Mutating a minibinder against a putative Se/S carrier protein

The target was a bacterial protein annotated as a putative Se/S carrier protein-like domain-containing protein, possibly represented here by a single domain.

Target sequence: MKCVFIFESIHRVMKAEKLLKGKGIKIDLVPVPREISSDCGVAIELSTDSEKEACLLLGENKVSILECYARGPEGRFEKKVEIKI

The starting design was a 94-residue helical minibinder: SERRRRLFRKAAFYRMMQNRKKYFEEYKRRGSEEYRREVVRELARELLENPELTEEQIERLPEASDYEYESDEEAMFFMQALIIMGEVAEELLQ

This is the structural model for those sequences.
């Protein structure tokens, strides 16, 4: 099962990618899903099993996650509880 | 294989960055997501015909996020091109 982290800027995405990869957390760069935004943006997709570790790492490095979504059983996105700090 | 696809993306991105101003300026002029896809497919074809680099050399290239981009718009364009390179690699390297 996958979750998607939305960031406020491409610079946040790039920093988050470097931190997560450096810790050995498997991630993919993906388009922001059209259900969430009609703008062309870049988000980070990862396994829900890695979500807590990823959030902790990004928080320790002061990289704010704007929103987090989970992909439901039918492929629909559901916004998770507020992550903004 | 995932390794072949990863190396393919990295090599294709490197080729794109050799002419980064050309591609970004043309993208701004055209304003089309289709342009980005067209460029990526052309680069992929060229890479398959003439790889130029060994796998070891490709491993040592910068990652896309290691480059310094001149603007957020430029960074966005190239990062979205990278995503398309992954899609094309899956299509071509089954």
């Amino acid at each position: 099962m996958k979750c998607v982290f939305i960031f406020e800027s491409i610079h946040r995405v790039m920093k988050a990618e470097k931190l997560l990869k450096g810790k050995g957390i498997k991630i993919d760069l993906v388009p922001v899903p059209r259900e969430i935004s009609s703008d062309c943006g870049v988000a980070i997709e990862l396994s829900t099993d890695s979500e807590k570790e990823a959030c902790l790492l990004l928080g320790e490095n002061k990289v704010s996650i704007l929103e987090c979504y989970a992909r439901g059983p039918e492929g629909r996105f559901e916004k998770k509880v507020e992550i903004k700090i | 294989s995932e390794r072949r696809r990863r190396l393919f993306r990295k090599a294709a991105f490197y080729r794109m960055m050799q002419n980064r101003k050309k591609y970004f300026e043309e993208y701004k002029r055209r304003g089309s997501e289709e342009y980005r896809r067209e460029v990526v497919r052309e680069l992929a074809r060229e890479l398959l015909e003439n790889p130029e680099l060994t796998e070891e050399q490709i491993e040592r290239l910068p990652e896309a996020s290691d480059y310094e981009y001149e603007s957020d718009e430029e960074a966005m364009f190239f990062m979205q091109a990278l995503i398309i390179m992954g899609e094309v690699a899956e299509e071509l390297l089954q």

The target's site combined a helical face (Ile10, His11, Met14, Glu17, Lys18 and Lys21), hydrophobic strand residues (Leu29, Val30, Pro31 and Val42) and loop residues (Lys26, Cys40 and Gly41). All structures and outcomes here came from computation, not from measurements of binding. Every mutation was in the binder, and each mutant was built from and compared with the best design so far.

1. Ser65Phe/Ala75Leu/Met76Val changed a loop serine that touched target Met14 and hydrogen-bonded to Glu17, plus two helix 5 residues lying against target Ile10. The mutant ranked worse. Phe65 reached target Leu29 but lost the hydrogen bond, and Val76 no longer touched target Gly41. The added hydrophobic contact may not have repaid those losses.

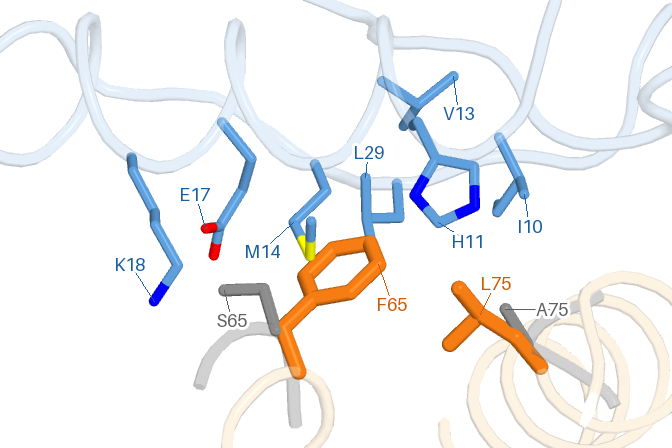
Ser65Phe and Ala75Leu near target Ile10, Met14, Glu17 and Leu29, with old side chains gray, new ones orange and target residues blue. Each close-up shows one of several predicted models, with close polar atoms joined by dashes; the description keeps to bonds found in a majority of the models.

2. In Ser65Asp/Tyr67Arg/Gln80Trp, the same serine changed alongside Tyr67, which grazed target Met14, and Gln80, which grazed target Cys40, Gly41 and Val42. The combination was predicted to be strongly deleterious, and no reliable complex emerged. Aspartate may have repelled target Glu17, or tryptophan may have been too bulky.

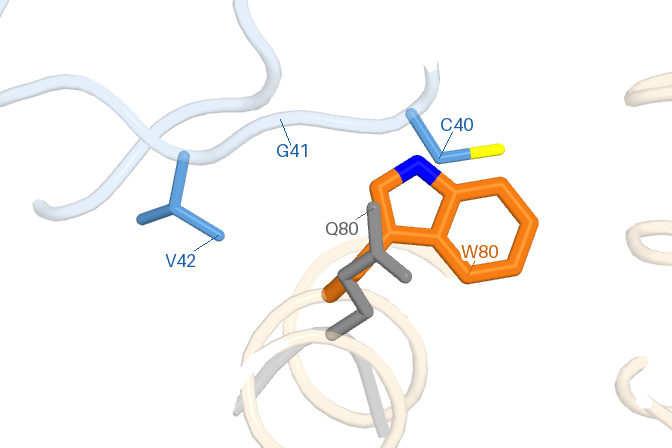
Gln80Trp beside target Cys40, Gly41 and Val42.

3. Glu2Asp/Glu63Arg/Ile83Tyr altered glutamates at the fringes of target Lys26 and Lys21, and an isoleucine seated against target Leu29, Val30, Pro31 and Val42. A much weaker binder was expected. Its placement was uncertain, but a large, polar-tipped tyrosine plausibly fitted that hydrophobic patch poorly.

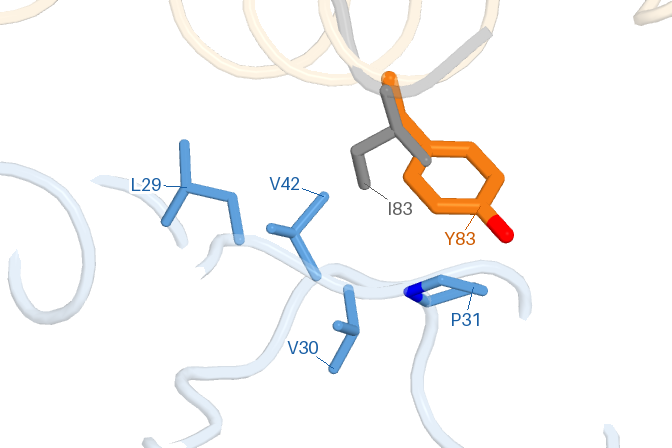
Ile83Tyr with target Leu29, Val30, Pro31 and Val42.

4. Glu87Arg/Val88Ile replaced two helix 5 residues without lasting target contacts. The pair was predicted to be neutral, so the starting design was retained. Arg87 only brushed target Pro31 and Ile88 stayed out of contact, suggesting that both were peripheral.

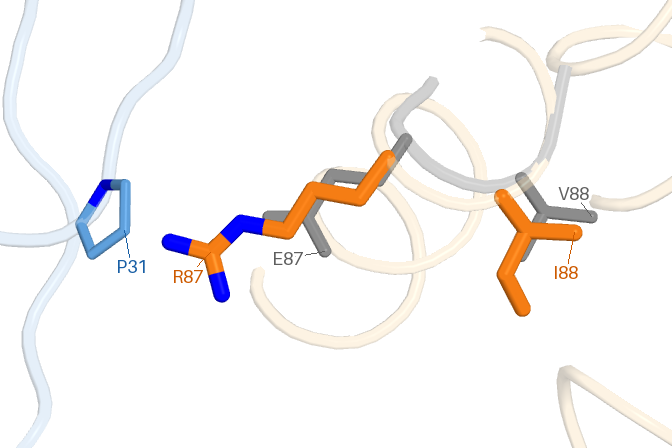
Glu87Arg and Val88Ile, shown with target Pro31.

5. Of the residues changed in Val39Ala/Ala64Phe/Met79Ala, only Met79 had a steady partner, target Ile10. This mutant ranked better and became the best design so far. Phe64 lay against target Ile10, Met14 and Leu29, Ala79 met target Val42, and Ala39 stayed out of contact. Binder Arg9 also gained a salt bridge to target Asp28. Shrinking residue 79 may have made room for the ring, although no mutation was tested alone.

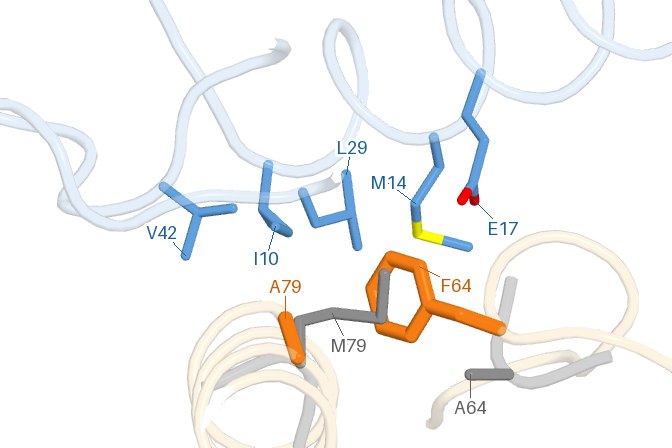
Met79Ala and Ala64Phe among target Ile10, Met14, Glu17, Leu29 and Val42.

6. Arg20Pro/Glu63Ser/Leu82Lys removed a glutamate that paired with target Lys21 but sat near the like-charged Glu17. Binder Leu82 had skimmed target Leu29, while Arg20 had no steady partner. Predicted to be beneficial, all three mutations were carried forward. Ser63 still touched target Lys21, and binder Phe64 and Ser65 gained hydrogen bonds to target Glu17 and Lys18, respectively. Less repulsion may have let the loop settle, despite the new Lys82 lying near target Lys21.

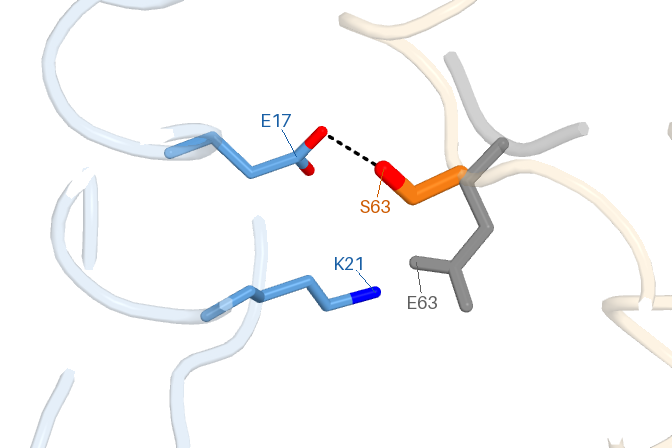
Glu63Ser beside target Glu17 and Lys21.

7. Asp66Phe/Asp72Leu/Ile83Val changed Asp66, marginally touching target Lys18; Asp72, which met target Ile10 and hydrogen-bonded to His11; and Ile83, on the strand patch. It ranked far worse and could not be placed reliably. Leucine's side chain cannot make that hydrogen bond, and valine may have underfilled the patch.

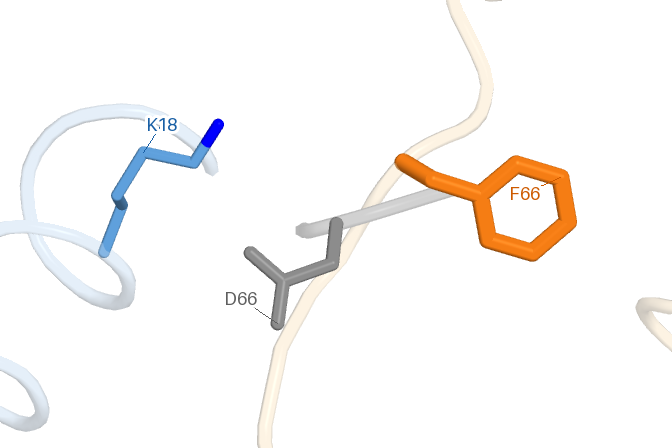
Asp66Phe near target Lys18, with the mutant overlaid on the earlier design's pose.

8. Neither binder residue replaced in Gln18Lys/Ala81Gly was in steady contact with the target. The mutant was expected to be a weaker binder. The new residues also stayed out of contact, but Phe64 lost its backbone hydrogen bond to target Glu17. Glycine might have loosened helix 5, an indirect effect the contacts could not establish.

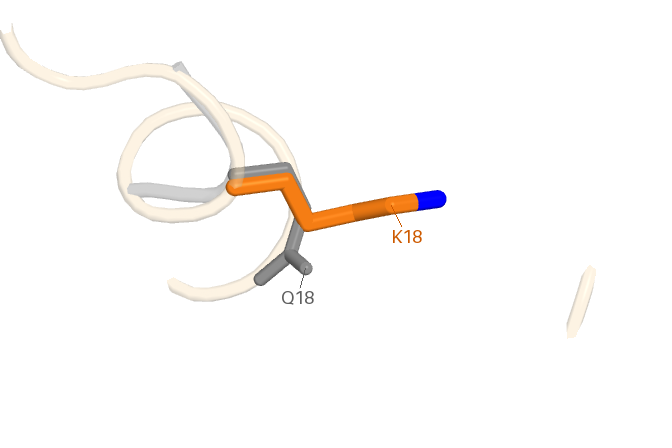
Binder mutation Gln18Lys, with no target residue near enough to draw.

9. Asp72His/Ala79Ile/Ile83Glu replaced the binder's partners for target His11, Val42 and the wider strand patch. The prediction was strongly deleterious, with no dependable arrangement of the chains. Burying glutamate against hydrophobic residues was one likely cost, though the other mutations could also have contributed.

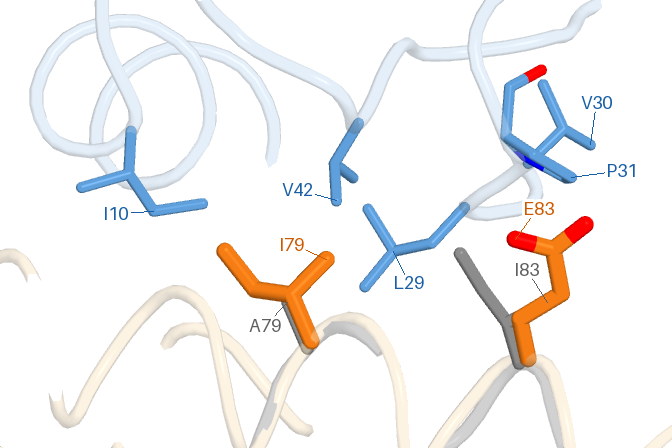
Ala79Ile and Ile83Glu, superimposed on the earlier pose, with target Ile10, Leu29, Val30, Pro31 and Val42.

10. Phe64Leu/Ala75Phe/Ala79Val exchanged the ring spanning target Ile10, Met14, Glu17 and Leu29 and enlarged the alanines facing target Ile10 and Val42. This mutant ranked much worse. No trustworthy complex was obtained, but larger residues at 75 and 79 could have pushed helix 5 away.

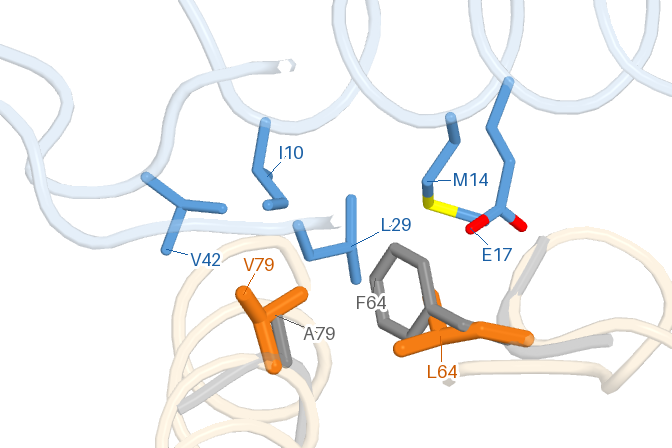
Phe64Leu and Ala79Val, laid onto the earlier pose, with target Ile10, Met14, Glu17, Leu29 and Val42.

11. Tyr67Arg/Met76Val changed a tyrosine at the edge of target Met14 and a methionine now touching target Ile10, Cys40 and Val42. Far weaker binding was predicted. Arg67 remained marginal, Val76 lost target Val42, and binder Ser63 and Phe64 lost their contacts with target Lys21 and Glu17. A disturbed loop may have mattered, but the two mutations' effects were not separated.

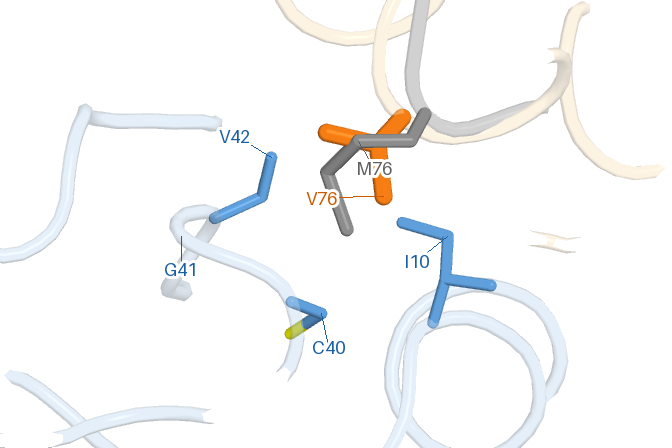
Met76Val with target Ile10, Cys40, Gly41 and Val42.

12. Asp66Gly/Asp72Gln replaced the aspartates that grazed target Lys18 and hydrogen-bonded to target His11. The pair ranked far worse. Gln72 touched target Ile10 and His11 without the hydrogen bond, and Phe64 came away from target Ile10 and Met14. The bond may have required aspartate's charge or reach, while glycine could have made the loop too flexible.

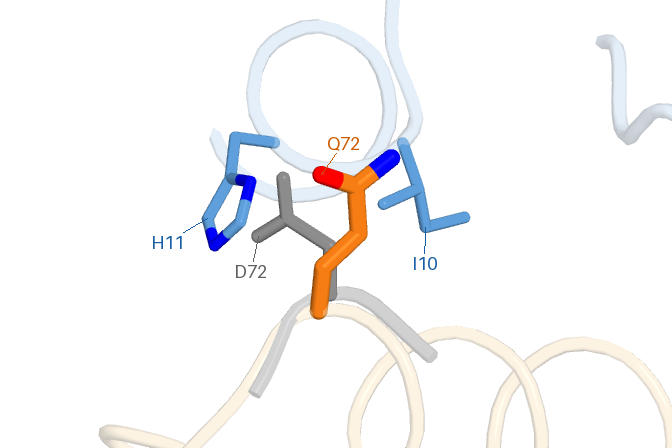
Asp72Gln beside target Ile10 and His11.

13. Arg30Asn/Ser65Glu/Ile83Met involved a noncontacting arginine, the serine hydrogen-bonded to target Glu17 and Lys18, and the isoleucine on the strand patch. Together the mutations were predicted to be highly deleterious. Met83 kept the same neighbors, whereas Glu65 gave up the hydrogen bonds, paired with target Lys21 and approached target Glu17. Repulsion and lost bonds may have outweighed the new salt bridge.

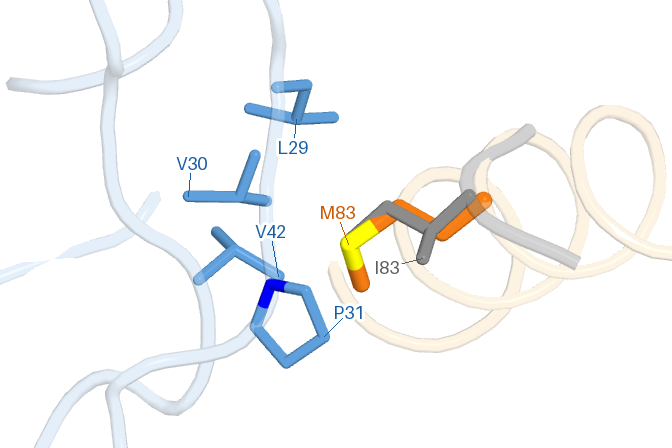
Ile83Met against target Leu29, Val30, Pro31 and Val42.

14. Ser65Ala/Asp72Leu/Met76Gly changed the hydrogen-bond partners of target Glu17 and His11, along with the methionine over target Ile10, Cys40 and Val42. The mutant was expected to bind much more weakly, and its position was unresolved. Losing two polar side chains and putting glycine in a helix were all plausible costs.

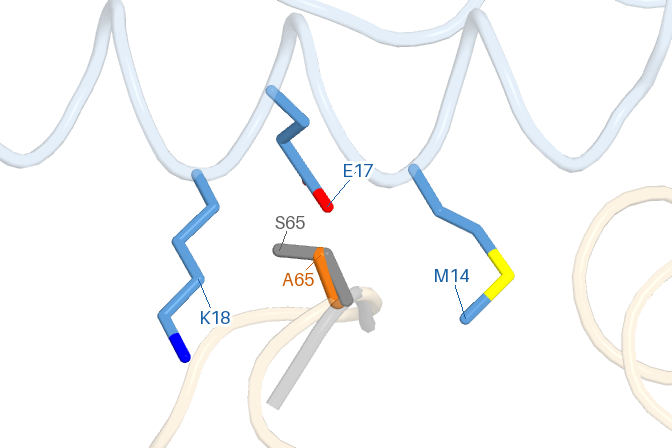
Ser65Ala near target Met14, Glu17 and Lys18.

15. Phe64Asp/Met76Val replaced that methionine and the ring lying across target Ile10, Met14, Glu17 and Leu29. It ranked better and became the best design so far. Asp64 formed a salt bridge with target Lys21 despite lying near Glu17, binder Lys82 paired with target Glu17 and touched Leu29, and Val76 kept only target Ile10. Complementary charges apparently compensated for the lost packing. Met76Val had also appeared in two lower-ranked mutants, so its own contribution remained unclear.

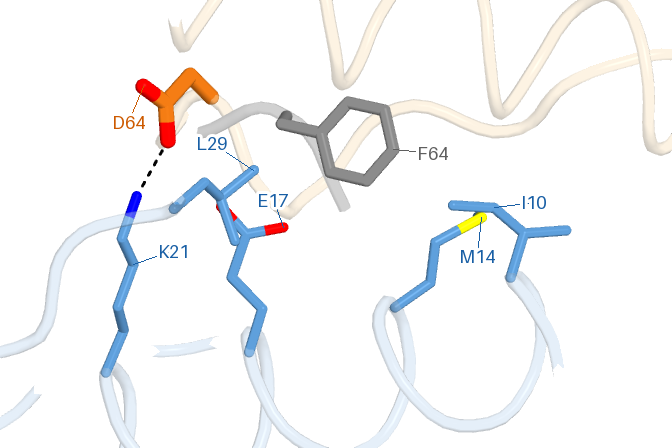
Phe64Asp with target Ile10, Met14, Glu17, Lys21 and Leu29.

16. In Tyr67Phe/Asp72Val/Ala75Glu, the tyrosine had brushed target Met14, while the other two residues rested on target Ile10, with Asp72 also bonding to target His11. The set was predicted to be strongly deleterious and gave no credible complex. Valine could not supply the hydrogen bond, and glutamate probably suited the hydrophobic surface poorly.

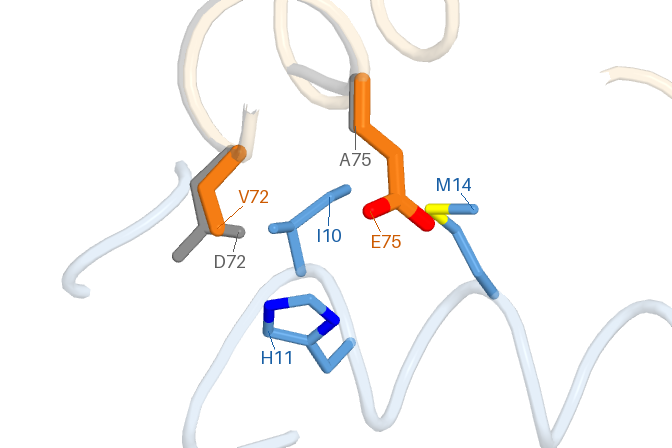
Asp72Val and Ala75Glu, overlaid on the earlier pose, with target Ile10, His11 and Met14.

17. Glu42Asn/Asp64Ala/Lys82Leu changed a noncontacting glutamate and returned the partners of target Lys21 and Glu17 to their starting identities. It ranked far worse. The complex was too uncertain to interpret, but the result fitted the idea that these salt bridges now helped hold the interface together.

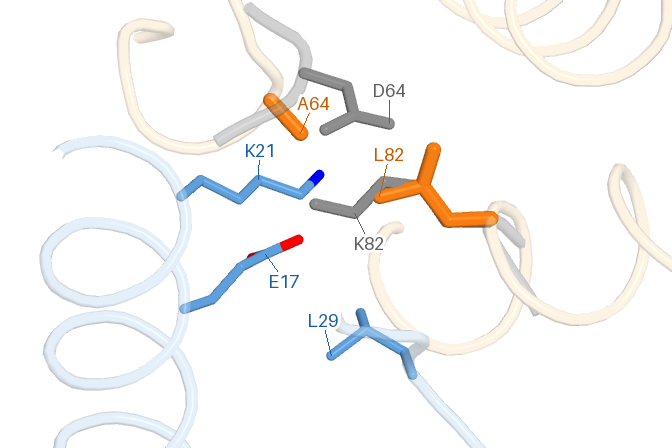
Lys82Leu and Asp64Ala, placed on the earlier pose, with target Glu17, Lys21 and Leu29.

18. Glu2Asp/Ala75Val/Gln80Leu altered a glutamate salt-bridged to target Lys26 and residues resting on target Ile10 and Val42. A far weaker binder was predicted, with no dependable placement. Aspartate's shorter reach, crowding by valine or loss of glutamine's amide could each have contributed.

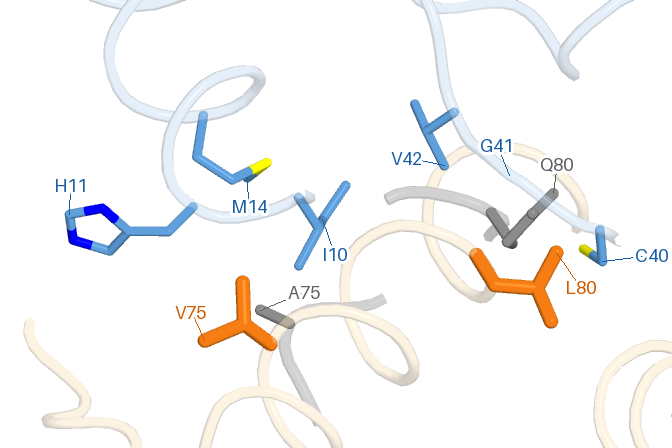
Gln80Leu and Ala75Val near target Ile10, Met14, Cys40 and Val42.

19. Ala75Arg/Val76Leu/Ala79Ser changed two residues against target Ile10 and one against target Val42. The mutant ranked much worse, and its contacts could not be assigned reliably. A long, charged arginine probably fitted this close hydrophobic surface badly, and serine added further polarity.

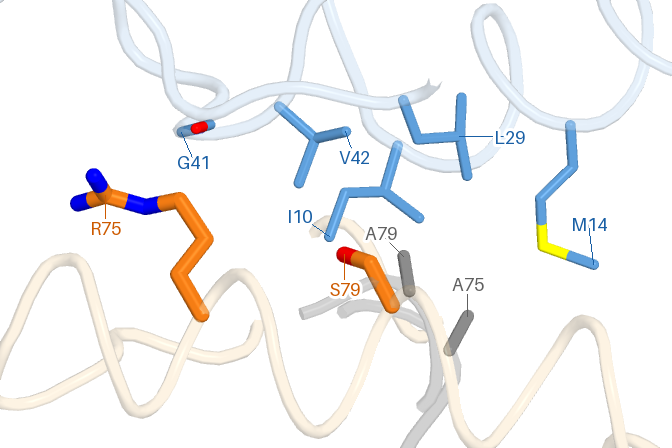
Ala79Ser and Ala75Arg with target Ile10, Met14, Leu29, Gly41 and Val42.

The overall best design was mutant 15: SERRRRLFRKAAFYRMMQNPKKYFEEYKRRGSEEYRREAVRELARELLENPELTEEQIERLPSDSDYEYESDEEAVFFAQAKIIMGEVAEELLQ

It carried Arg20Pro/Val39Ala/Glu63Ser/Ala64Asp/Met76Val/Met79Ala/Leu82Lys, ranked far better than the start and had a confidently predicted interface.

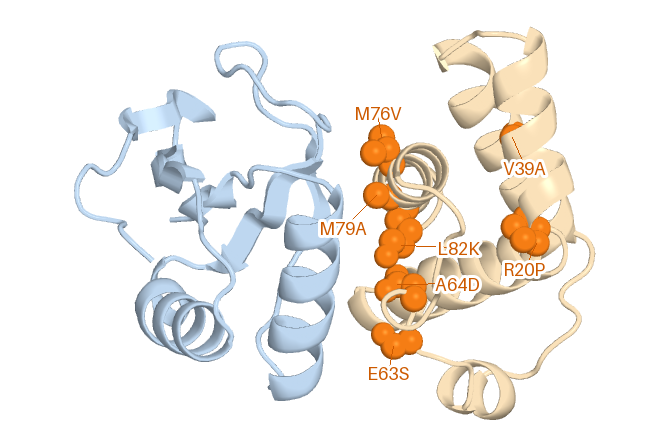
The final complex, with the target pale blue, the binder pale orange and side chains differing from the start as orange spheres.

For this target, the predictions favored a closely fitting binder helix: Ile83 on the hydrophobic strand patch, small Ala75 and Ala79 against target Ile10 and Val42, a nonpolar valine or methionine at 76, and Gln80 beside target Val42. Around that core they favored polar partners, with binder Asp72 hydrogen-bonded to target His11, Ser65 beside target Glu17, and Asp64 and Lys82 paired with target Lys21 and Glu17. Binder Glu2 and Asp66 added salt bridges to target Lys26 and Lys18. Position 64 could serve through either aromatic packing or charge pairing, with the aspartate design ranking higher.

The predictions disfavored mutants that enlarged binder residues 75 or 79, replaced Ser65, Asp72, Gln80 or Ile83, put glycine in helix 5, or removed both charges at 64 and 82. Because mutations always came in groups, these preferences were inferred from recurring patterns rather than established for single residues.